# Reshaping a nanobody against Rubritalea 8-oxo-dGTP diphosphatase

The target was 8-oxo-dGTP diphosphatase from Rubritalea: MPTDSRMSAEISSEARIMEVVCAVLFDQQGKVLVCQRPEGKMLAGKWEFPGGKVDAGESFEEALHREMHEELDCEVLIRRKLSPVLHAYESLTIRLHPFVCSLGEDLPRALEHAAISWVESSELNNLDLACADREIANELLLSS

The starting nanobody was: EVQLVESGGGLVQAGGSLRLSCVASGIDISDSILAWYRQPPGNERDWVATIMDEKLNYADSVKGRFTVSRDNAKNTLYLQMNSLEPEDTATYYCWDMVYLIWGQGTLVTVSS

Structure prediction before any mutation:
């Protein structure tokens, strides 16, 4: 039975959903950190906000802090949770939970990513962002 | 309803001073990250200054001339602009980086 998949896919796609957190991490000049996915992973070479999968037994905030330490060796302050983004890939739907963060004392280091970069929000359109991350970037650009 | 409203812009001669205000409503700026930006006529919007917690950071072009401050009781961000130059002519915007909200802007014109 055919359905209007555009509406159904965004809401009813719960059979296999991976919960993922990410940081919209600002420096003191209002630049945002983006990270390039390494070789050998899904979407290799695309840019993303740093983060990762929520492990069993973790809160979203715990997962975020763990990922920031693992990927970037830095502390962040969580300022606000943004609305989640659903994105369906072939056999997997990702629910991406973005958090606005500010940087603590230490500067991030690329421990797992191919590259990291601080960019103006206006420059996000020029990056080859992963699809779910593009939706977050669009919110940053359209604010005000 | 969330709003940021800038005021205090106007015409001033080079060497003069202005104090801009950004009054917030619908949000509490006390725990927020706030910034001033400016857009010179015909140009892109440029970062001017940020207040994050108690730390202040300024663009090199305004250091020593501009001062950012915040009055949490009045829910207001300020920009004190001294020693103004014609190159400071711009529409000035406040921005809340936590709530992702821009003000509507206030025009500053510095005549030579």
């Amino acid at each position: 039975m055919p359905t209007d998949s555009r509406m159904s896919a965004e809401i009813s796609s719960e059979a296999r959903i991976m919960e993922v957190v990410c940081a919209v991490l600002f420096d003191q000049q209002g630049k945002v950190l983006v990270c390039q996915r390494p070789e050998g992973k899904m979407l290799a070479g695309k840019w993303e906000f740093p983060g990762g999968k929520v492990d069993a037994g973790e809160s979203f905030e715990e997962a975020l802090h763990r990922e920031m330490h693992e990927e970037l060796d830095c502390e962040v302050l969580i300022r606000r949770k943004l609305s989640p983004v659903l994105h369906a890939y072939e056999s997997l739907t990702i629910r991406l939970h973005p958090f606005v963060c500010s940087l603590g004392e230490d500067l991030p280091r690329a421990l797992e990513h191919a590259a990291i970069s601080w960019v103006e929000s206006s420059e996000l359109n020029n990056l080859d962002l992963a699809c779910a991350d593009r939706e977050i970037a669009n919110e940053l650009l359209l604010s005000s | 309803e969330v709003q940021l409203v800038e005021s205090g812009g106007g015409l001033v001669q080079a060497g003069g001073s202005l104090r801009l205000s950004c009054v917030a409503s619908g949000i509490d700026i006390s725990d927020s990250i706030l910034a001033w930006y400016r857009q010179p006529p015909g140009n892109e919007r440029d970062w001017v200054a940020t207040i994050m917690d108690e730390k202040l950071n300024y663009a090199d072009s305004v250091k020593g001339r501009f001062t950012v401050s915040r009055d949490n009781a009045k829910n207001t961000l300020y920009l004190q602009m001294n020693s103004l130059e014609p190159e400071d002519t711009a529409t000035y915007y406040c921005w809340d980086m936590v709530y992702l909200i821009w003000g509507q802007g206030t025009l500053v014109t510095v005549s030579s």

The site centred on target strands carrying Phe26, Arg79, Arg80 and Ser102, bordered by the Gln28–Gln29 loop, Leu82 and the helix bearing Leu140. The binder's CDR2 faced Gln28 and Arg79, while CDR3 covered Phe26 and Arg80. Numbering is sequential along each chain and follows no antibody scheme.

All structures and statements about binding came from computation, not measurement. A script made each candidate by changing the parent sequence, the best design up to that point.

## 1. K55D/Y99R

K55D/Y99R was predicted to destabilize the complex severely. In the parent sequence, CDR2 Lys55 rested on target Gln28 and CDR3 Tyr99 on target Arg80. The candidate could not be placed reliably, so repulsion between the new arginine and Arg80 was only a plausible explanation.

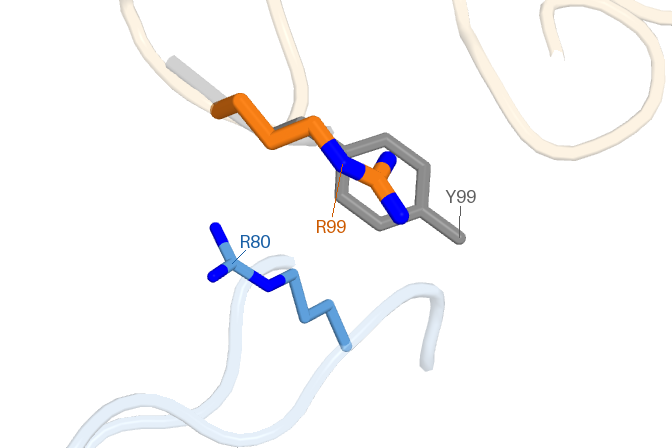
Y99R beside target Arg80, with the old side chain in gray, the new one in orange and the target in blue. In every panel, a dashed line is a polar contact in that particular model; only those that persist from model to model count as bonds in the text.

## 2. I33Y/I101V

The I33Y/I101V candidate ranked far lower. CDR1 Ile33 had lain against target Arg79, whereas CDR3 Ile101 had no consistent partner. No dependable binding mode emerged, possibly because tyrosine was too bulky for the space beside Arg79.

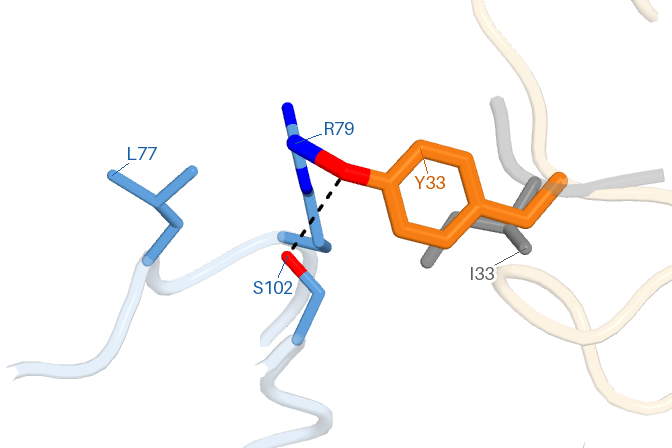
I33Y with target Leu77, Arg79 and Ser102.

## 3. W95I/L100A

W95I/L100A, both in CDR3, was expected to reduce affinity sharply. Trp95 had covered target Phe26 and Gly30, and Leu100 had nestled among target Phe26, Leu82 and Leu140. Shrinking both probably removed much of the buried hydrophobic surface, although the resulting model was too uncertain to show it.

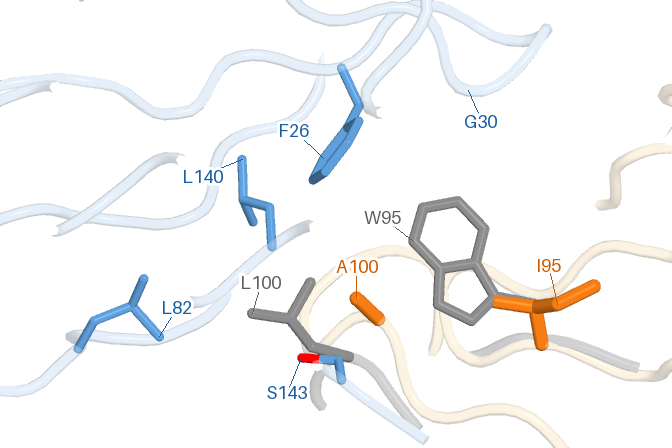
W95I/L100A laid onto the parent's pose, with target Phe26, Gly30, Leu82 and Leu140.

## 4. M52K/N57Q

The CDR2 pair M52K/N57Q was predicted to be strongly deleterious. Lys52 traded methionine's packing against target Gln28 and Ser102 for a hydrogen bond to the target Leu103 backbone. Gln57 packed against and hydrogen-bonded to Gln28, which asparagine had only grazed. Elsewhere, binder Asp53 lost its salt bridge to target Arg79, and CDR3 lost packing from Val98 to target Arg80 and from Leu100 to target Leu82. The new hydrogen bonds apparently could not repay those losses.

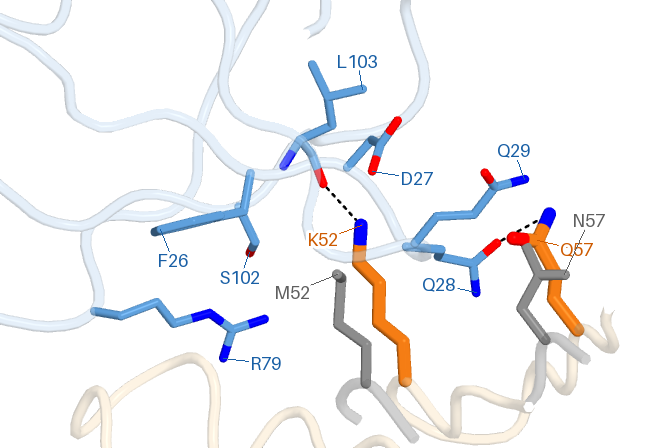
M52K/N57Q with target Gln28, Arg79, Ser102 and Leu103.

## 5. I33R/M97F

With I33R/M97F, the nanobody was predicted to bind much more weakly. Ile33 had contacted target Arg79, and CDR3 Met97 had lain over target Phe26 and Gly30. Like charges at the first position or crowding at the second might have been responsible, but there was no trustworthy structure to distinguish them.

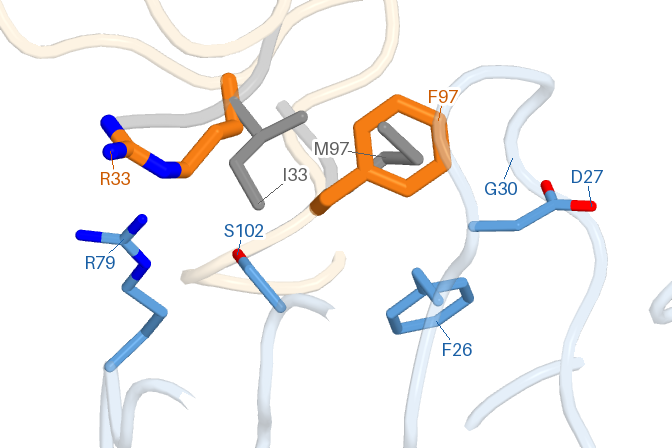
I33R/M97F with target Phe26, Gly30 and Arg79.

## 6. K55S/M97A

K55S/M97A ranked far below the parent sequence. Both changes shortened side chains that had reached the target, Lys55 at Gln28 and Met97 at Phe26 and Gly30. The binder's placement became uncertain, perhaps through loss of that packing.

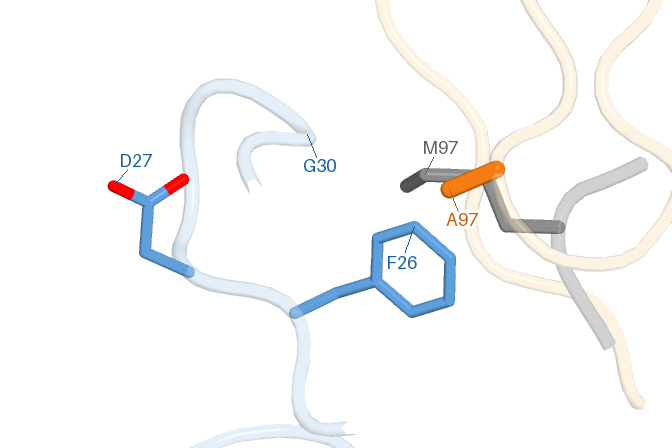
M97A with target Phe26, Asp27 and Gly30.

## 7. D53G/Y99L

D53G/Y99L was predicted to destabilize the complex greatly. Glycine removed the CDR2 carboxylate that had paired with target Arg79, and leucine replaced the ring lying on target Arg80. Either loss could have mattered, and the prediction settled on no convincing arrangement.

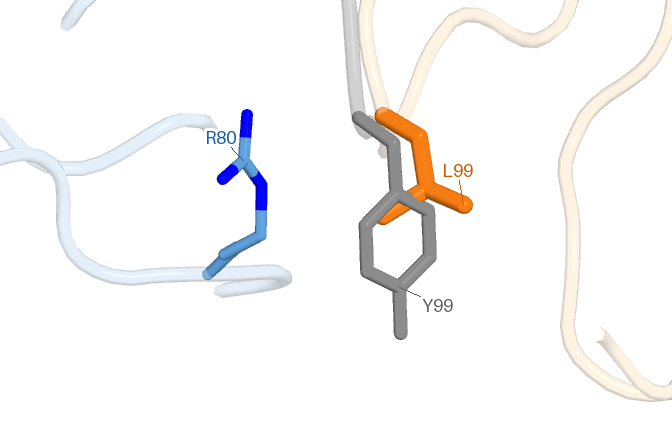
Y99L beside target Arg80.

## 8. K55S/L56T

The adjacent CDR2 changes K55S/L56T were expected to reduce affinity. Ser55 only brushed target Gln28, where lysine had packed, while position 56 had no regular contact before or after. The shorter reach at 55 seemed the likelier cause, and the starting design remained the parent sequence.

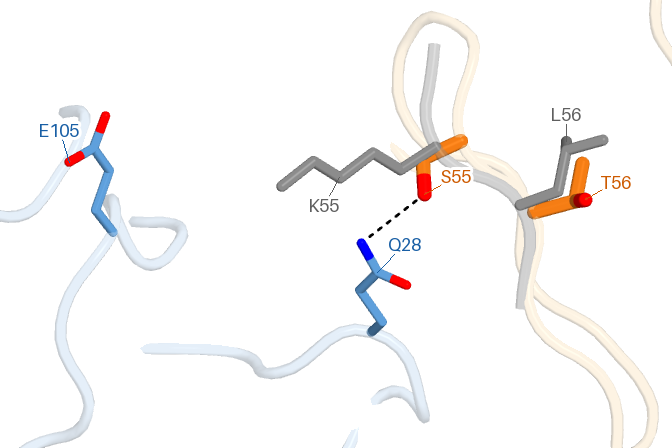
K55S/L56T with target Gln28 and Glu105.

## 9. I33V/D53E/L56T

I33V/D53E/L56T was predicted to bind more tightly and became the parent sequence. Glu53 kept the salt bridge to target Arg79, Val33 drew back to a glancing contact with that arginine, and Thr56 still had no steady partner. The longer acid may have met Arg79 more comfortably, though no change was tested alone. Since L56T was tolerated here, K55S looked more suspect in the previous candidate.

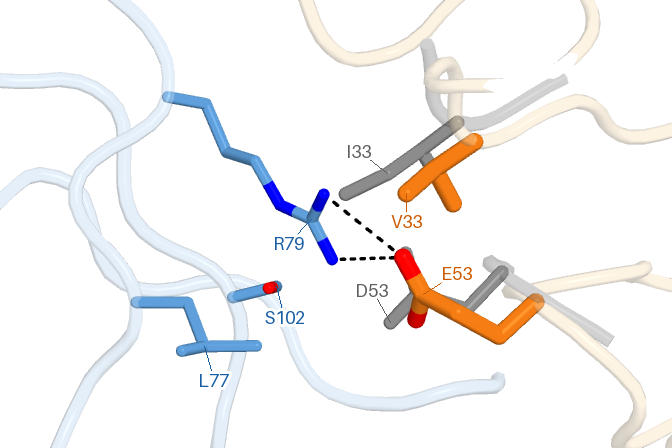
I33V/D53E with target Leu77, Arg79 and Ser102.

## 10. E53D/W95H

E53D/W95H ranked lower than the new parent sequence. Asp53 still paired with target Arg79, but His95 did not maintain tryptophan's contacts with target Phe26 and Gly30, and binder Met97 shifted from Phe26 to Gly30. The smaller, more polar ring probably left Phe26 poorly covered, although the shorter acid may have contributed.

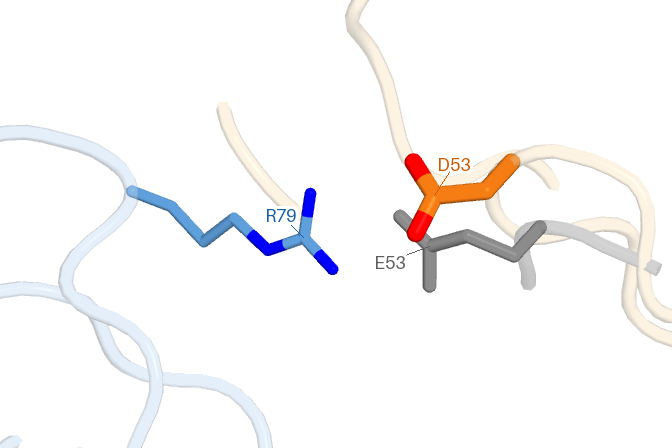
E53D beside target Arg79.

## 11. D31E/N57K

D31E/N57K was expected to enhance affinity, and both changes were carried forward. In CDR1, Glu31 only skimmed target Arg79, as aspartate had in the parent sequence. Lys57, however, packed against target Gln28, which asparagine had scarcely reached. That added packing was the more visible explanation.

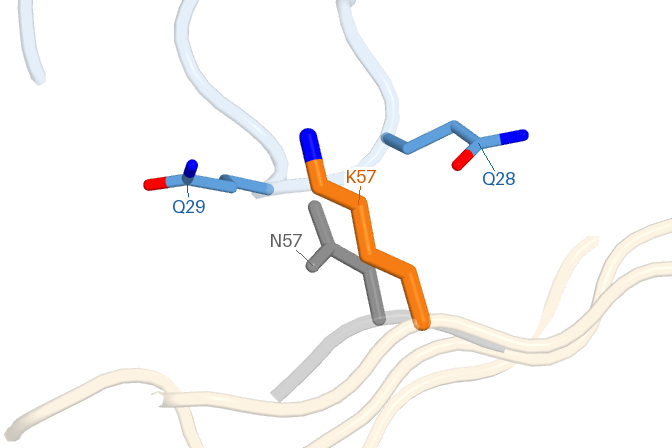
N57K with target Gln28 and Gln29.

## 12. E53D/K55G/I101T

The triple change E53D/K55G/I101T was predicted to be deleterious. This time Asp53 failed to hold target Arg79, suggesting that glutamate's extra methylene made the bridge more dependable. Gly55 gave up light contacts with target Gln28 and Glu105, as did Thr101 with target Ser143. Binder Leu100 also came away from target Leu82, so the cost could not be assigned to one position.

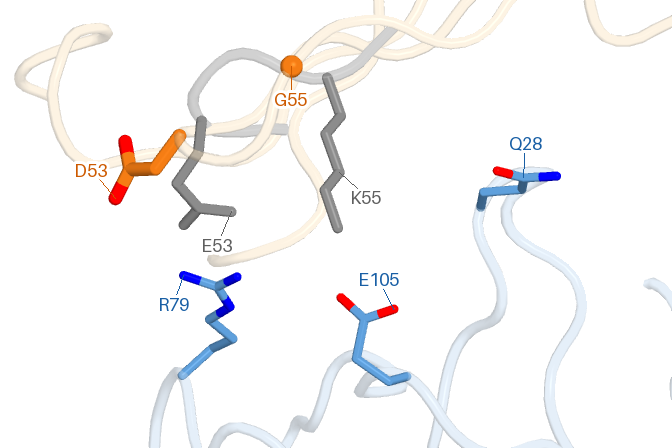
E53D/K55G with target Gln28, Arg79 and Glu105.

## 13. K57F/Y99W

K57F/Y99W was predicted to stabilize the complex and gave the next parent sequence. The partners stayed the same, with Phe57 against target Gln28 and Trp99 against target Arg80. Broad aromatic faces suit the flat amide of glutamine and the guanidinium of arginine, so either change may have improved an existing contact.

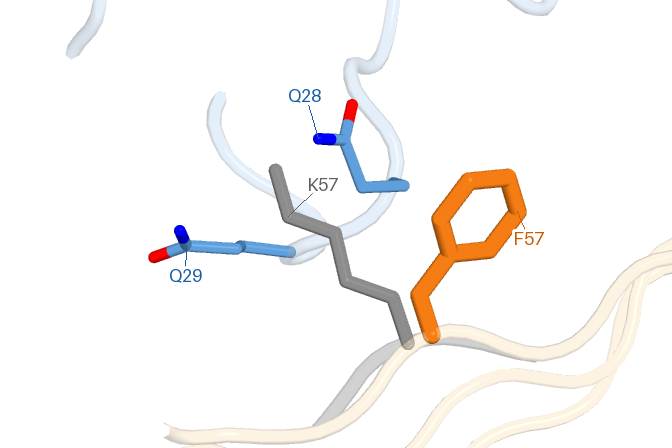
K57F with target Gln28 and Gln29.

## 14. W95I/L100Y

The candidate carrying W95I/L100Y was predicted to bind more weakly. Ile95 lost touch with target Phe26 and Gly30. Tyr100 kept target Leu140 but left Phe26 and Leu82, lying instead against target Ser121, Leu141 and Ser144, with hydrogen bonds to Ser121 and, through the backbone, Ser143. Binder Val33 picked up target Phe26, and Met97 gained Gly30, yet these additions apparently did not replace the original hydrophobic cluster.

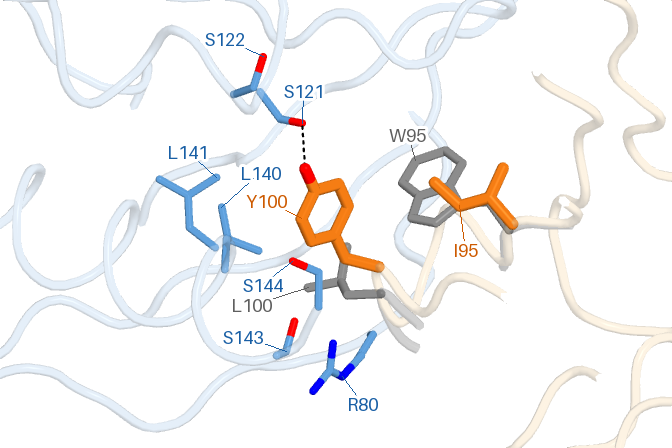
W95I/L100Y with target Ser121, Leu140, Leu141, Ser143 and Ser144.

## 15. K55H/F57D

K55H/F57D was expected to reduce affinity substantially. In this parent sequence Lys55 formed a salt bridge with target Glu105, which the shorter, mostly neutral histidine lost. Asp57 made only faint contact with target Gln28, where phenylalanine had packed. Weakening both CDR2 contacts together probably explained the large drop.

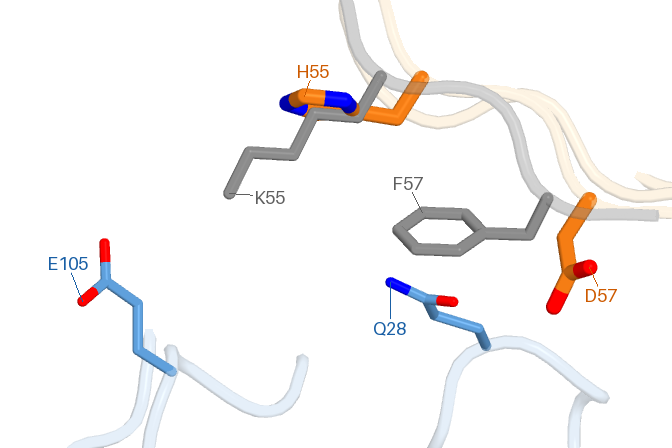
K55H/F57D with target Gln28 and Glu105.

## 16. V98F/L100V

In CDR3, V98F/L100V ranked much lower. Phe98 retained packing against target Arg79 and the backbone hydrogen bond to target Arg80, but no longer packed against Arg80. The binder's new Val100 reached target Phe26 and Leu140 but fell short of Leu82. The salt bridges from binder Glu53 and Lys55 also disappeared, suggesting that a poorer CDR3 fit had shifted CDR2.

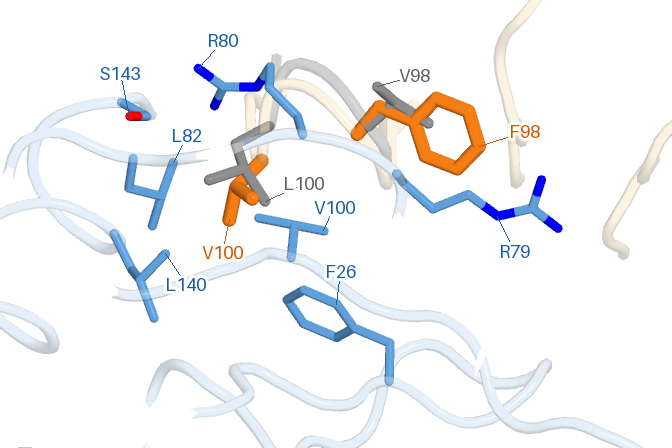
V98F/L100V with target Phe26, Arg79, Arg80, Leu82 and Leu140.

## 17. T50I/L100Y

T50I/L100Y was predicted to be highly deleterious. CDR2 Thr50 had packed against target Gln28 and hydrogen-bonded to its backbone, a bond that isoleucine's side chain cannot make. Tyrosine may also have fitted poorly where Leu100 had met target Phe26, Leu82 and Leu140. Without a reliable model of the complex, both explanations remained conjecture.

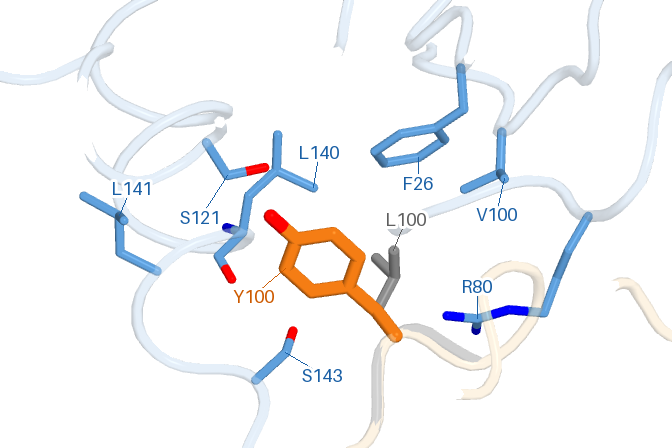
L100Y laid onto the parent's pose, with target Phe26, Ser121 and Leu140.

## The resulting design

The best design was candidate 13: EVQLVESGGGLVQAGGSLRLSCVASGIDISESVLAWYRQPPGNERDWVATIMEEKTFYADSVKGRFTVSRDNAKNTLYLQMNSLEPEDTATYYCWDMVWLIWGQGTLVTVSS

It carried D31E/I33V/D53E/L56T/N57F/Y99W relative to the starting nanobody, ranked far higher than it, and had a confidently predicted interface.

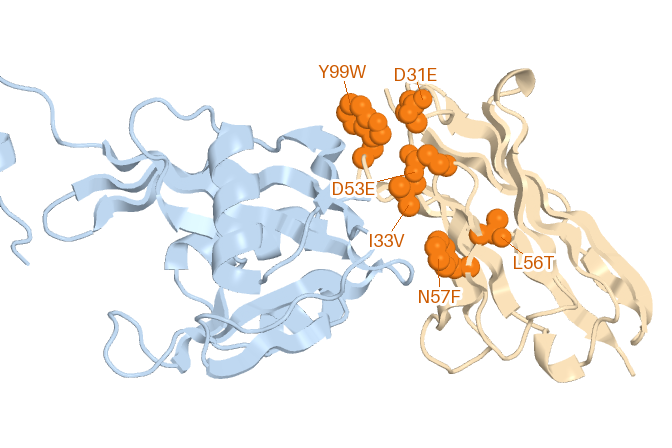
The final complex, with the target in pale blue, the binder in pale orange and side chains that differ from the start as orange spheres.

## What this target wanted from a binder

The predictions favored a hydrophobic CDR3, with Trp95 and Met97 over target Phe26 and Leu100 among target Phe26, Leu82 and Leu140. Alongside, a compact Val98 packed against target Arg79 and Arg80 and made a backbone hydrogen bond to Arg80, which also supported a large aromatic at binder position 99.

Around that core, they favored complementary charges in CDR2: glutamate at 53 for target Arg79 and lysine at 55 for target Glu105, with Met52 against target Ser102. Target Gln28 was best served by a hydrogen-bonding Thr50 and an aromatic at 57, while framework Tyr37 and Trp47 held target Gln29.

The predictions disfavored candidates that shrank Trp95, resized Met97, Val98 or Leu100, replaced Thr50, Met52 or Lys55, removed the acid at 53, or put a large residue at 33. Because changes always came in groups, these preferences remained inferences about individual positions. New hydrogen bonds did not rescue candidates that gave up established packing.